# Edits to a nanobody designed against a MerR family transcriptional regulator

The target was a MerR family transcriptional regulator from Actinomycetes.

Target sequence: MSFYSPGETAEKSGFSIDTLRYYEKIGLLSDIARNAAGRRVFTDDDLAWLHMLRCLRETGMPIAEMLRFSELLRGGEETFKERVELLEAHDRRVEEQIAVLKTQQEHIQWKIGYYRKLT

Starting nanobody, numbered sequentially along the chain: EVQLVESGGGLVQPGGSLTLSCAASGFTFSLYRMAWYRQAPGKKRELVAFITRDGTPAYMDSVKGRFTISRDNAKNSVYLQMNSLRAEDTAVYYCAARLMFHPYTSWGQGTLVTVSS

Backbone model:
Amino acid sequence: MSFYSPGETAEKSGFSIDTLRYYEKIGLLSDIARNAAGRRVFTDDDLAWLHMLRCLRETGMPIAEMLRFSELLRGGEETFKERVELLEAHDRRVEEQIAVLKTQQEHIQWKIGYYRKLT
Amino acid sequence: EVQLVESGGGLVQPGGSLTLSCAASGFTFSLYRMAWYRQAPGKKRELVAFITRDGTPAYMDSVKGRFTISRDNAKNSVYLQMNSLRAEDTAVYYCAARLMFHPYTSWGQGTLVTVSS
């Protein structure tokens, strides 16, 4: 178990320090520990949660849904089914994004082939 | 509903010892990381120690070597043994519970520890 400064946490999570402060402000990060000097101390659990948040954000989950997911975590074991349903809905949206990207990739590939014939 | 009830606080002289207890209910205790925090007047709440689900402790430098955190999953309880107490250890001590990889902490009501001659 390790403790991390805000700078170390930003480096390891891929979020800026400003994003970490914003997430704390809006409730995506809560109850960040402090040391005796009053400085923020992040744990391995905080990093794991930040990695999850990064995955959700990078796959296009809106901030409002990320907040809803975090609120379900507050409810404990009785919300496990609802968490699965939320993540399954997001997974379907990710599948739709992949299908769109594959279609656009096919168009790019056609264009590559077109130009290769001219060279 | 998560419930955490601290006990064992009181007045103790410098160099003395005190054991804090926290009784937990309303959740599956063995799934939670447990911690002790403290808050002195006019200061922000400070992490003191935490203990993993399997009983591995970690301590902030301010208390290392003097405090021991332990848990008893059969009794749904976590303890803080405080030795070699100093005036700067005076604070309200809070029991805290957090699921692994969760952003939220559940808090107890606190128990006052006063270190004074």

All structures and binding outcomes described here were computed, and none has been tested by experiment.

## 1. Y59Q

The edit Y59Q replaced a CDR2 tyrosine that only grazed target F3. Relative to the parent, here the starting design, it weakened the predicted interaction and was not kept. The variant could not be placed reliably on the target. So slight a contact does not explain the loss, although the ring may have supported the nanobody's own structure.

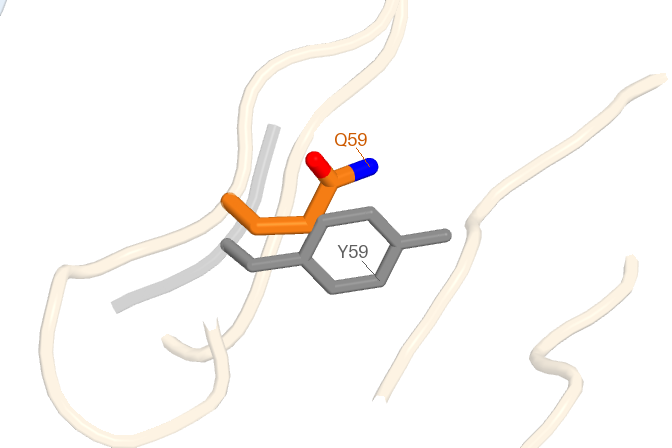
Close-up of Y59Q, with the old side chain gray and the new one orange; target residues, blue in these views, are too distant to appear here. The close-ups each come from a single predicted structure, whose polar contacts are dashed; the text goes by what most predictions agree on, which may be fewer bonds.

## 2. T52P

In CDR2, T52P put proline in place of a threonine in marginal contact with target M1. The edit left predicted binding about where it was, and the parent was retained. Proline made no lasting contact with the target, which suggests that neither residue contributed much to the interface.

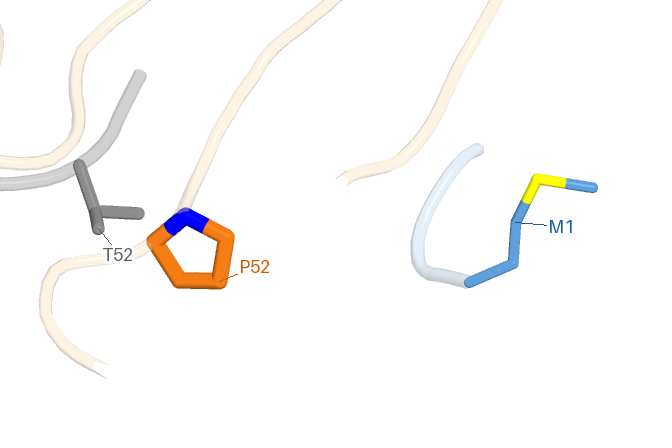
The T52P edit beside target M1.

## 3. T105A

T105A shortened a CDR3 threonine that rested against target D31 and hydrogen-bonded to it through the binder's backbone. Modelling suggested essentially unchanged binding, and the edit was not adopted. Alanine preserved the backbone bond but lost the packing, while binder R33 lost its hydrogen bond to target T43. The threonine side chain thus appeared dispensable, probably because the main chain supplied the bond.

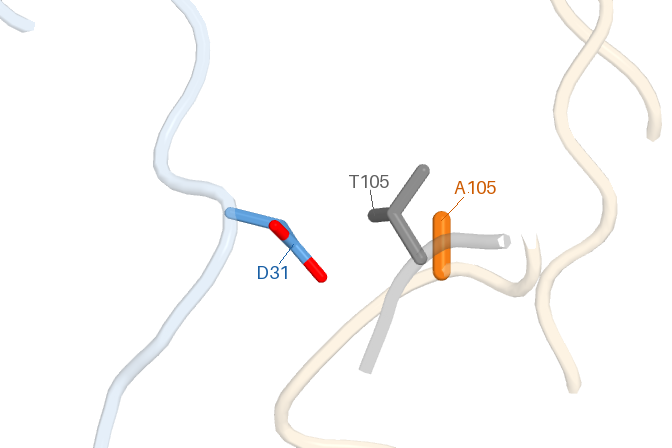
The T105A edit beside target D31.

## 4. Y104W

Y104W enlarged a CDR3 tyrosine that lay against target S30, S70, L73 and R74 and hydrogen-bonded to the side chain and backbone of S70. Compared with the parent, the variant showed a loss of predicted affinity and was set aside. No dependable bound arrangement emerged. Tryptophan lacks the hydroxyl and has a broader ring system, which may have been too bulky beside the target helix.

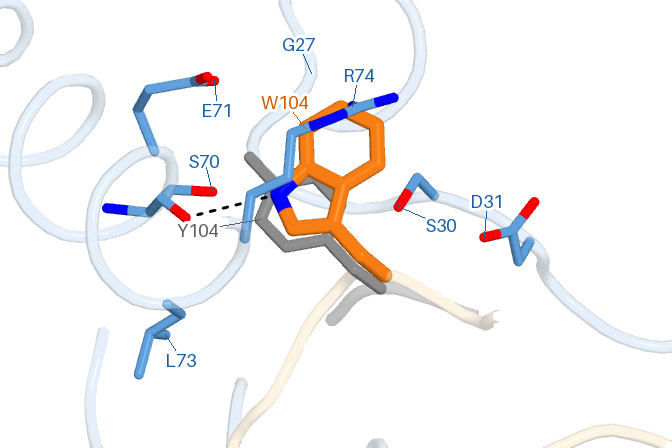
Y104W among target residues including S30, S70, L73 and R74.

## 5. T28L/L31G/T105P

T28L/L31G/T105P altered CDR1, where T28 hydrogen-bonded to target E77 and L31 brushed it, along with the CDR3 threonine bonded to target D31. The edits made the modelled interaction weaker and were dropped. The variant's position on the target was uncertain. Leucine cannot form a side-chain hydrogen bond and proline has no backbone NH, so polar contacts may have suffered in either loop, but no edit was isolated.

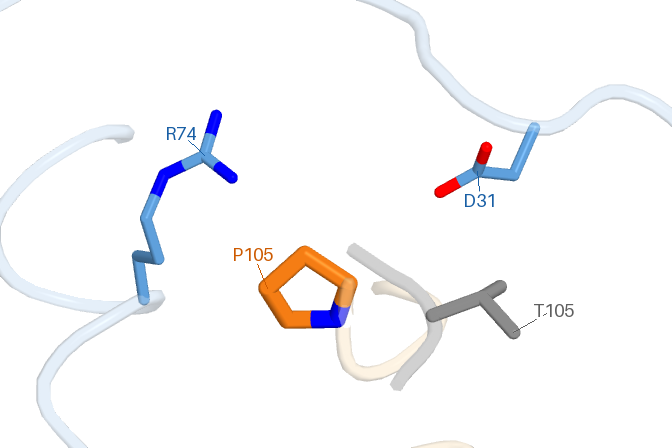
T105P near target D31 and R74, with the variant superimposed on the parent's pose.

## 6. T52V/Y59A/Y104R

T52V/Y59A/Y104R changed the CDR2 residues that skimmed target M1 and F3, together with the tyrosine lying against target S30, S70, L73 and R74. The combination impaired predicted binding, so the parent stood. No reliable complex was obtained. An arginine near target R74 could have been repelled, although removal of the binder's Y59 ring, already unfavorable in Y59Q, is also a plausible cause.

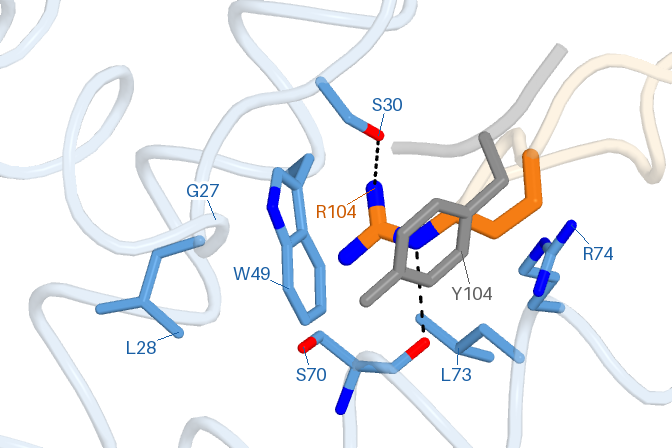
Y104R with nearby target residues, including S30, W49, S70 and R74.

## 7. T28S/P103H/T105E

In T28S/P103H/T105E, the threonines bonded to target E77 and D31 were replaced, as was a CDR3 proline that sat against target W49 and L73 and bonded through its backbone to target S30. The calculation pointed to poorer binding, and the variant was discarded. Its contacts could not be assigned with confidence. Histidine may have suited the hydrophobic patch poorly, or glutamate may have been repelled by target D31.

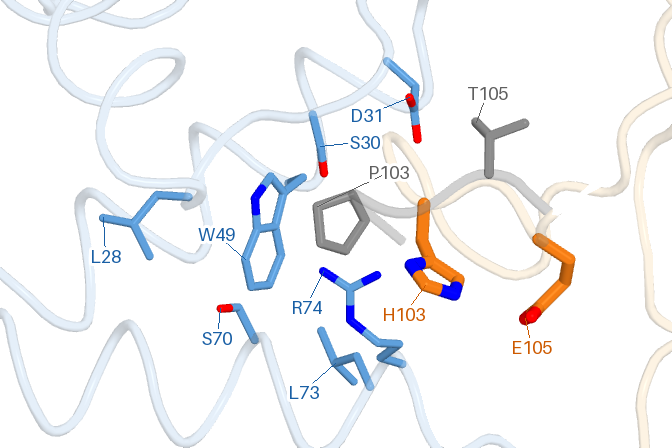
P103H and T105E overlaid on the parent's pose, near target S30, D31, W49 and L73.

## 8. R98S

R98S removed the CDR3 arginine that formed a salt bridge with target D46. The binder carrying it had lower predicted affinity than the parent and was not taken further. It found no well-defined position on the target. Serine has neither the charge nor the reach of arginine, so loss of the salt bridge is the simplest reading.

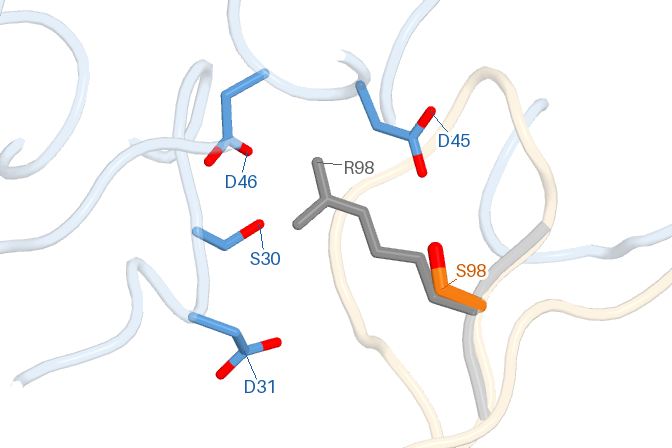
R98S laid onto the parent's pose, with target S30, D31, D45 and D46.

## 9. L31T/F101Y/P103M

L31T/F101Y/P103M changed the leucine at the edge of target E77, the phenylalanine resting on target A48, and the proline contacting target S30, W49 and L73. Relative to the parent, the predicted interaction became weaker, and the set was rejected. The model gave no trustworthy view of the new contacts. The loss therefore remained unexplained and could not be assigned to one edit.

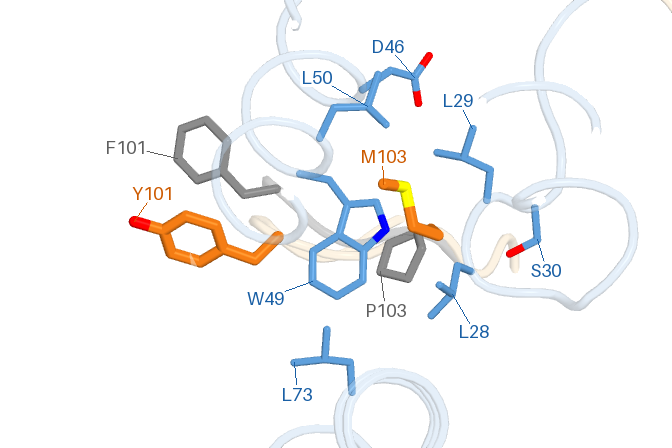
P103M and F101Y superimposed on the parent's pose, near target residues including S30, W49 and L73.

## 10. H102Y

H102Y replaced a CDR3 histidine that leaned on target L73 and hydrogen-bonded to its backbone. This edit impaired modelled binding and was not retained. The bound geometry was poorly determined. Tyrosine is longer than histidine and holds its polar group farther out, so it may have crowded the loop against the target.

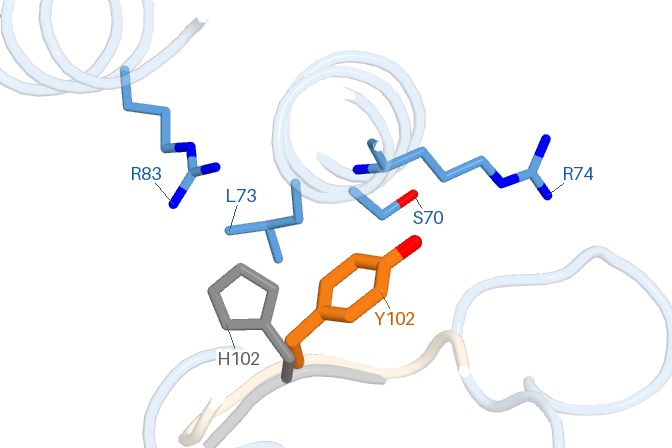
H102Y beside target S70, L73, R74 and R83.

## 11. T28Y/A58I/Y104Q

T28Y/A58I/Y104Q affected the threonine bonded to target E77, a CDR2 alanine packed against target F3, and the tyrosine bonded to target S70. Evaluation suggested poorer predicted binding, leaving the parent in place. No convincing complex formed in the model. Added bulk at binder position 28 or 58, or altered packing at 104, could each have contributed.

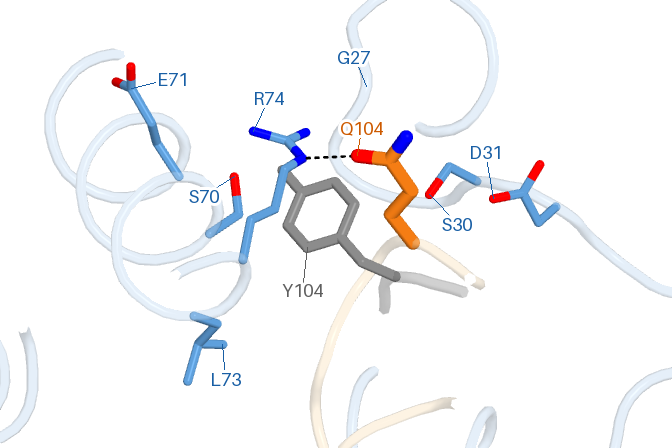
Y104Q surrounded by target residues including S30, S70, L73 and R74.

## 12. T28V/Y59L/P103N

T28V/Y59L/P103N exchanged the hydrogen-bond partner of target E77, the tyrosine bordering target F3, and the proline against target W49 and L73. In comparison with the parent, the variant lost predicted affinity and was set aside. Its placement was unreliable. A polar asparagine may be a poor partner for tryptophan and leucine, but the variant also lacked the binder's T28 hydroxyl and Y59 ring.

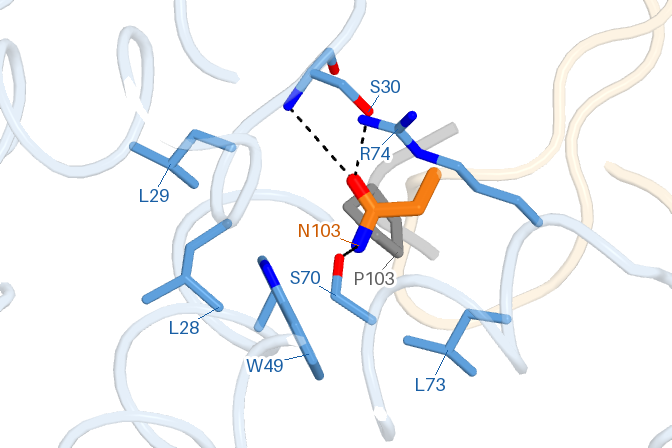
P103N near target residues including L29, S30, W49 and L73.

## 13. Y59W/R98Y/T105R

Y59W/R98Y/T105R replaced the tyrosine near target F3, the arginine paired with target D46, and the threonine on target D31. Together the edits weakened the computed interaction, and none was kept. The binding mode was unresolved. Tyrosine cannot maintain a salt bridge, so the result was consistent with R98S, although the other enlarged side chains may have shared responsibility.

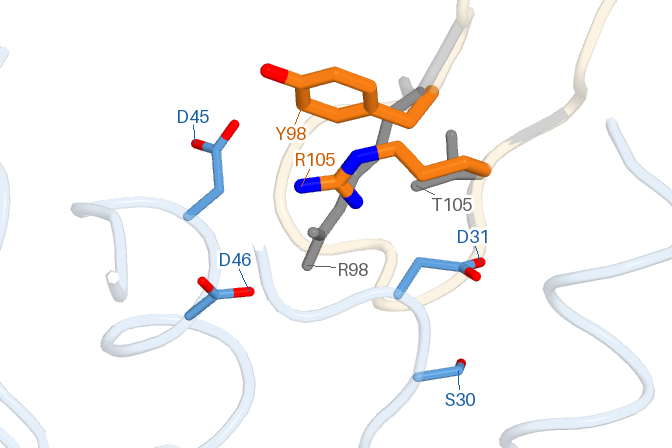
R98Y and T105R placed on the parent's pose, beside target S30, D31, D45 and D46.

## 14. H102F

H102F put a nonpolar ring in place of the histidine that touched target L73 and bonded to its backbone. The edit worsened predicted binding and was dropped. As with tyrosine, the nanobody could not be positioned with confidence. The two results suggest that a larger aromatic ring fitted poorly here, with or without a hydroxyl.

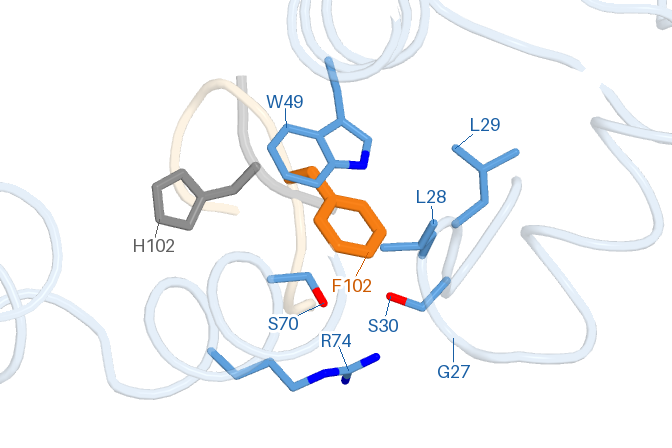
H102F with target residues including S30, W49, S70 and R74.

## 15. T52R

T52R introduced a long, positively charged side chain where threonine had scarcely reached target M1. Modelling indicated far better binding, and the variant became the new parent.

Binder R52 formed a salt bridge with target D44 and a hydrogen bond to target S2. Binder R33 also gained a salt bridge to that aspartate, while binder F50 lost its packing against target M1. Arginine probably succeeded because it could span the gap to the target's acidic D44–D46 stretch and complement its charge, which neither threonine nor proline could do.

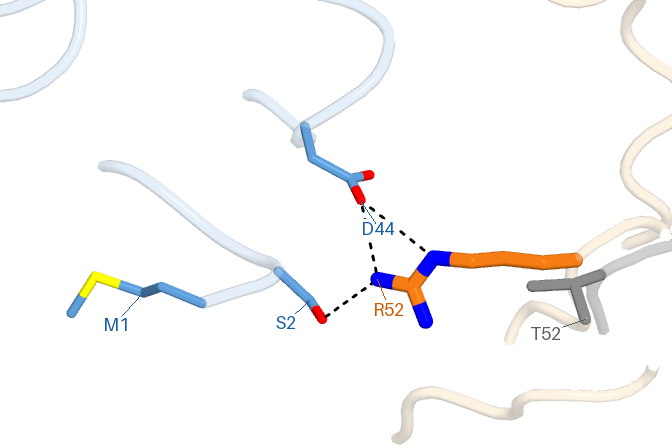
T52R with target M1, S2 and D44.

## 16. F101Y/P103L/Y104S

F101Y/P103L/Y104S reshaped CDR3 in the parent carrying R52. In that design, F101 rested on target A48 and P103 on target L29, W49 and L73. Binder Y104 lay against target S30, L73 and R74, with hydrogen bonds to target S70 and the G27 backbone. The variant showed a gain in predicted affinity, and all three edits were carried forward.

Binder Y101 now reached target W49 and L73 as well as A48. Binder L103 covered target W49, S70, L73 and R74 and bonded through its backbone to target S30, whereas S104 touched only target R74. Elsewhere, binder Y32 gained packing against target E77, binder E46 bonded to the backbone of target A36, and binder T105 lost its packing against target D31.

Leucine may have taken over helical surface vacated by the large tyrosine at 104, although the edits were not separated. F101Y had also occurred in the unfavorable ninth variant, so its own contribution remained uncertain.

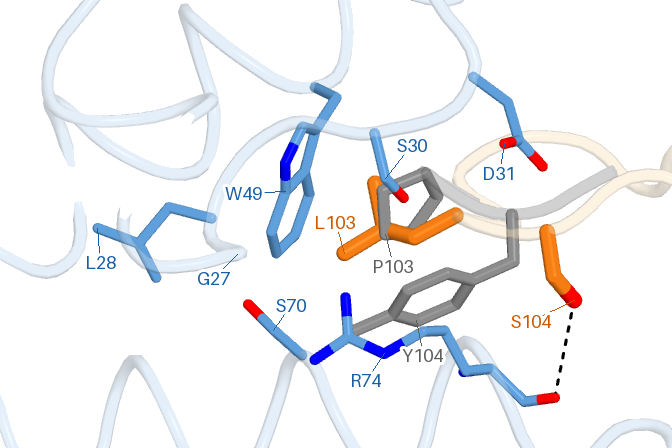
P103L and Y104S among target residues including S30, W49, S70 and R74.

## 17. F50K/Y59N/R98K

F50K/Y59N/R98K replaced a CDR2 phenylalanine packed against target F3 and T43, the tyrosine grazing F3, and the arginine that paired with target D46 and bonded to the backbone of target D31. Relative to the parent, the predicted interaction was far weaker, and the variant was rejected. No credible bound structure remained. Lysine at 50 would place a charge against an aromatic surface, while lysine at 98 would keep the charge but lose arginine's hydrogen-bonding geometry. Either could have compounded the removal of binder Y59.

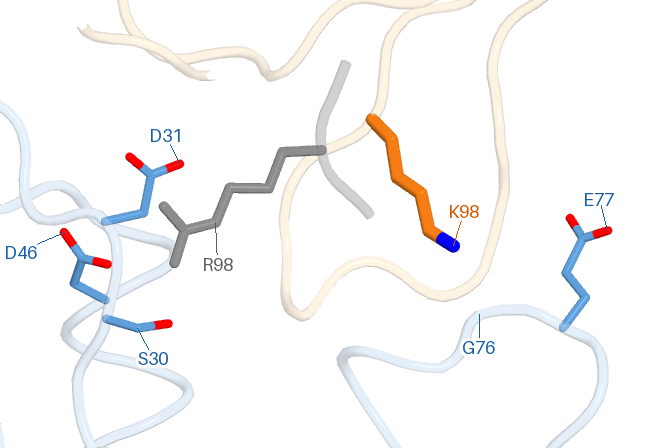
R98K with target S30, D31, D46, G76 and E77.

## 18. Y32Q/R33N/S104G

Y32Q/R33N/S104G changed a CDR1 tyrosine that packed against and hydrogen-bonded to target E77, the arginine bridging target D44 and D45, and the serine on target R74. The combination greatly impaired predicted binding and was not kept.

Binder Q32 made no persistent contact, N33 hydrogen-bonded to target D45, and G104 only brushed target D31. Binder T105 regained its packing on that residue, but binder T28 lost a backbone bond to target E77, F50 its packing on target T43, and R52 its bond to target S2. Trading salt bridges for a neutral hydrogen bond probably contributed, though the scattered losses suggest a wider loosening that cannot be traced to one edit.

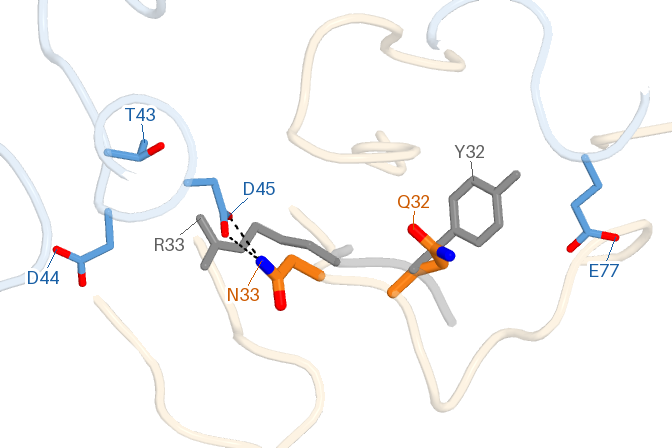
R33N and Y32Q with target T43, D44, D45 and E77.

## 19. F27I/M100E/H102G

F27I/M100E/H102G replaced a phenylalanine in slight contact with target E77, a methionine just reaching target D45, and the histidine that lay against target L73 and R74 and bonded to the L73 backbone. The calculation suggested better binding, and the variant replaced the parent.

Binder I27 remained peripheral to target E77, G102 lightly touched target D45, and E100 brought a like charge close to that aspartate. These contacts do not explain the gain. Elsewhere, however, binder L31 gained packing against target F80, and binder L99 against target E77. Glycine may have let CDR3 settle where larger rings at 102 could not, but its effect was not isolated.

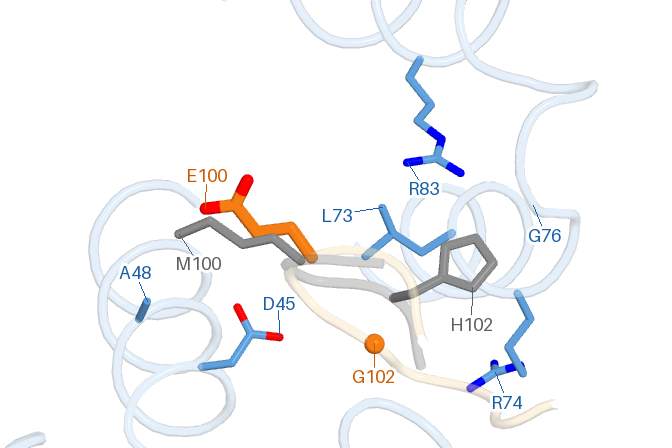
H102G and M100E near target residues including D45, A48, L73 and R74.

## The best design and what the target favors

Variant 19 was the best design overall, with far better predicted binding than the start and a confidently modelled interface. It carried F27I/T52R/M100E/F101Y/H102G/P103L/Y104S.

Final sequence: EVQLVESGGGLVQPGGSLTLSCAASGITFSLYRMAWYRQAPGKKRELVAFIRRDGTPAYMDSVKGRFTISRDNAKNSVYLQMNSLRAEDTAVYYCAARLEYGLSTSWGQGTLVTVSS

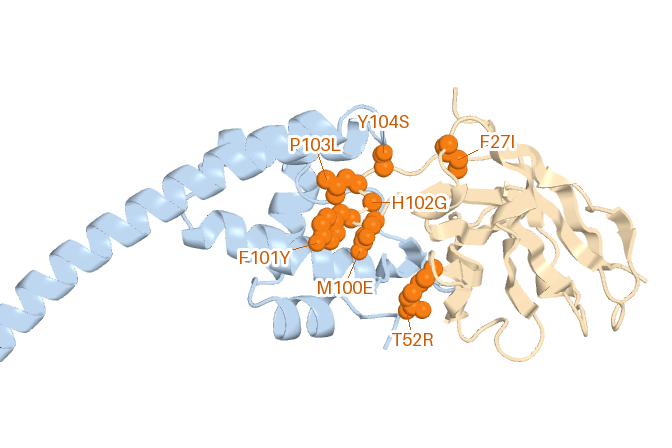
The whole final complex, with the target pale blue, the binder pale orange and the side chains that differ from the start shown as orange spheres.

The predictions favored arginines facing the target's acidic stretch, with binder R33 and R52 pairing with target D44 and binder R98 with target D46. Single edits supported this at positions 52 and 98, whereas the evidence at 33 came from a combination.

They also favored hydrophobic coverage of target A48, W49 and L73, provided by tyrosine at binder position 101 and leucine at 103, with small residues at 102 and 104. This arrangement arose through grouped edits and is best treated as a unit. Binder L47, F50, A58 and M60 formed another nonpolar cluster around target F3. Binder T28 and Y32 offered hydroxyl groups to target E77, while binder L31 and L99 packed against target F80. Position 105 bonded to target D31 through its backbone and tolerated alanine.

The predictions disfavored removing the arginine at 98 and placing larger aromatic rings at 102 or 104. Combinations that put a charge at 50, a polar residue at 103, or amides at 32 and 33 also fared poorly. Every variant that replaced binder Y59 ranked lower despite its slight target contact, so the predictions favored keeping that tyrosine as well.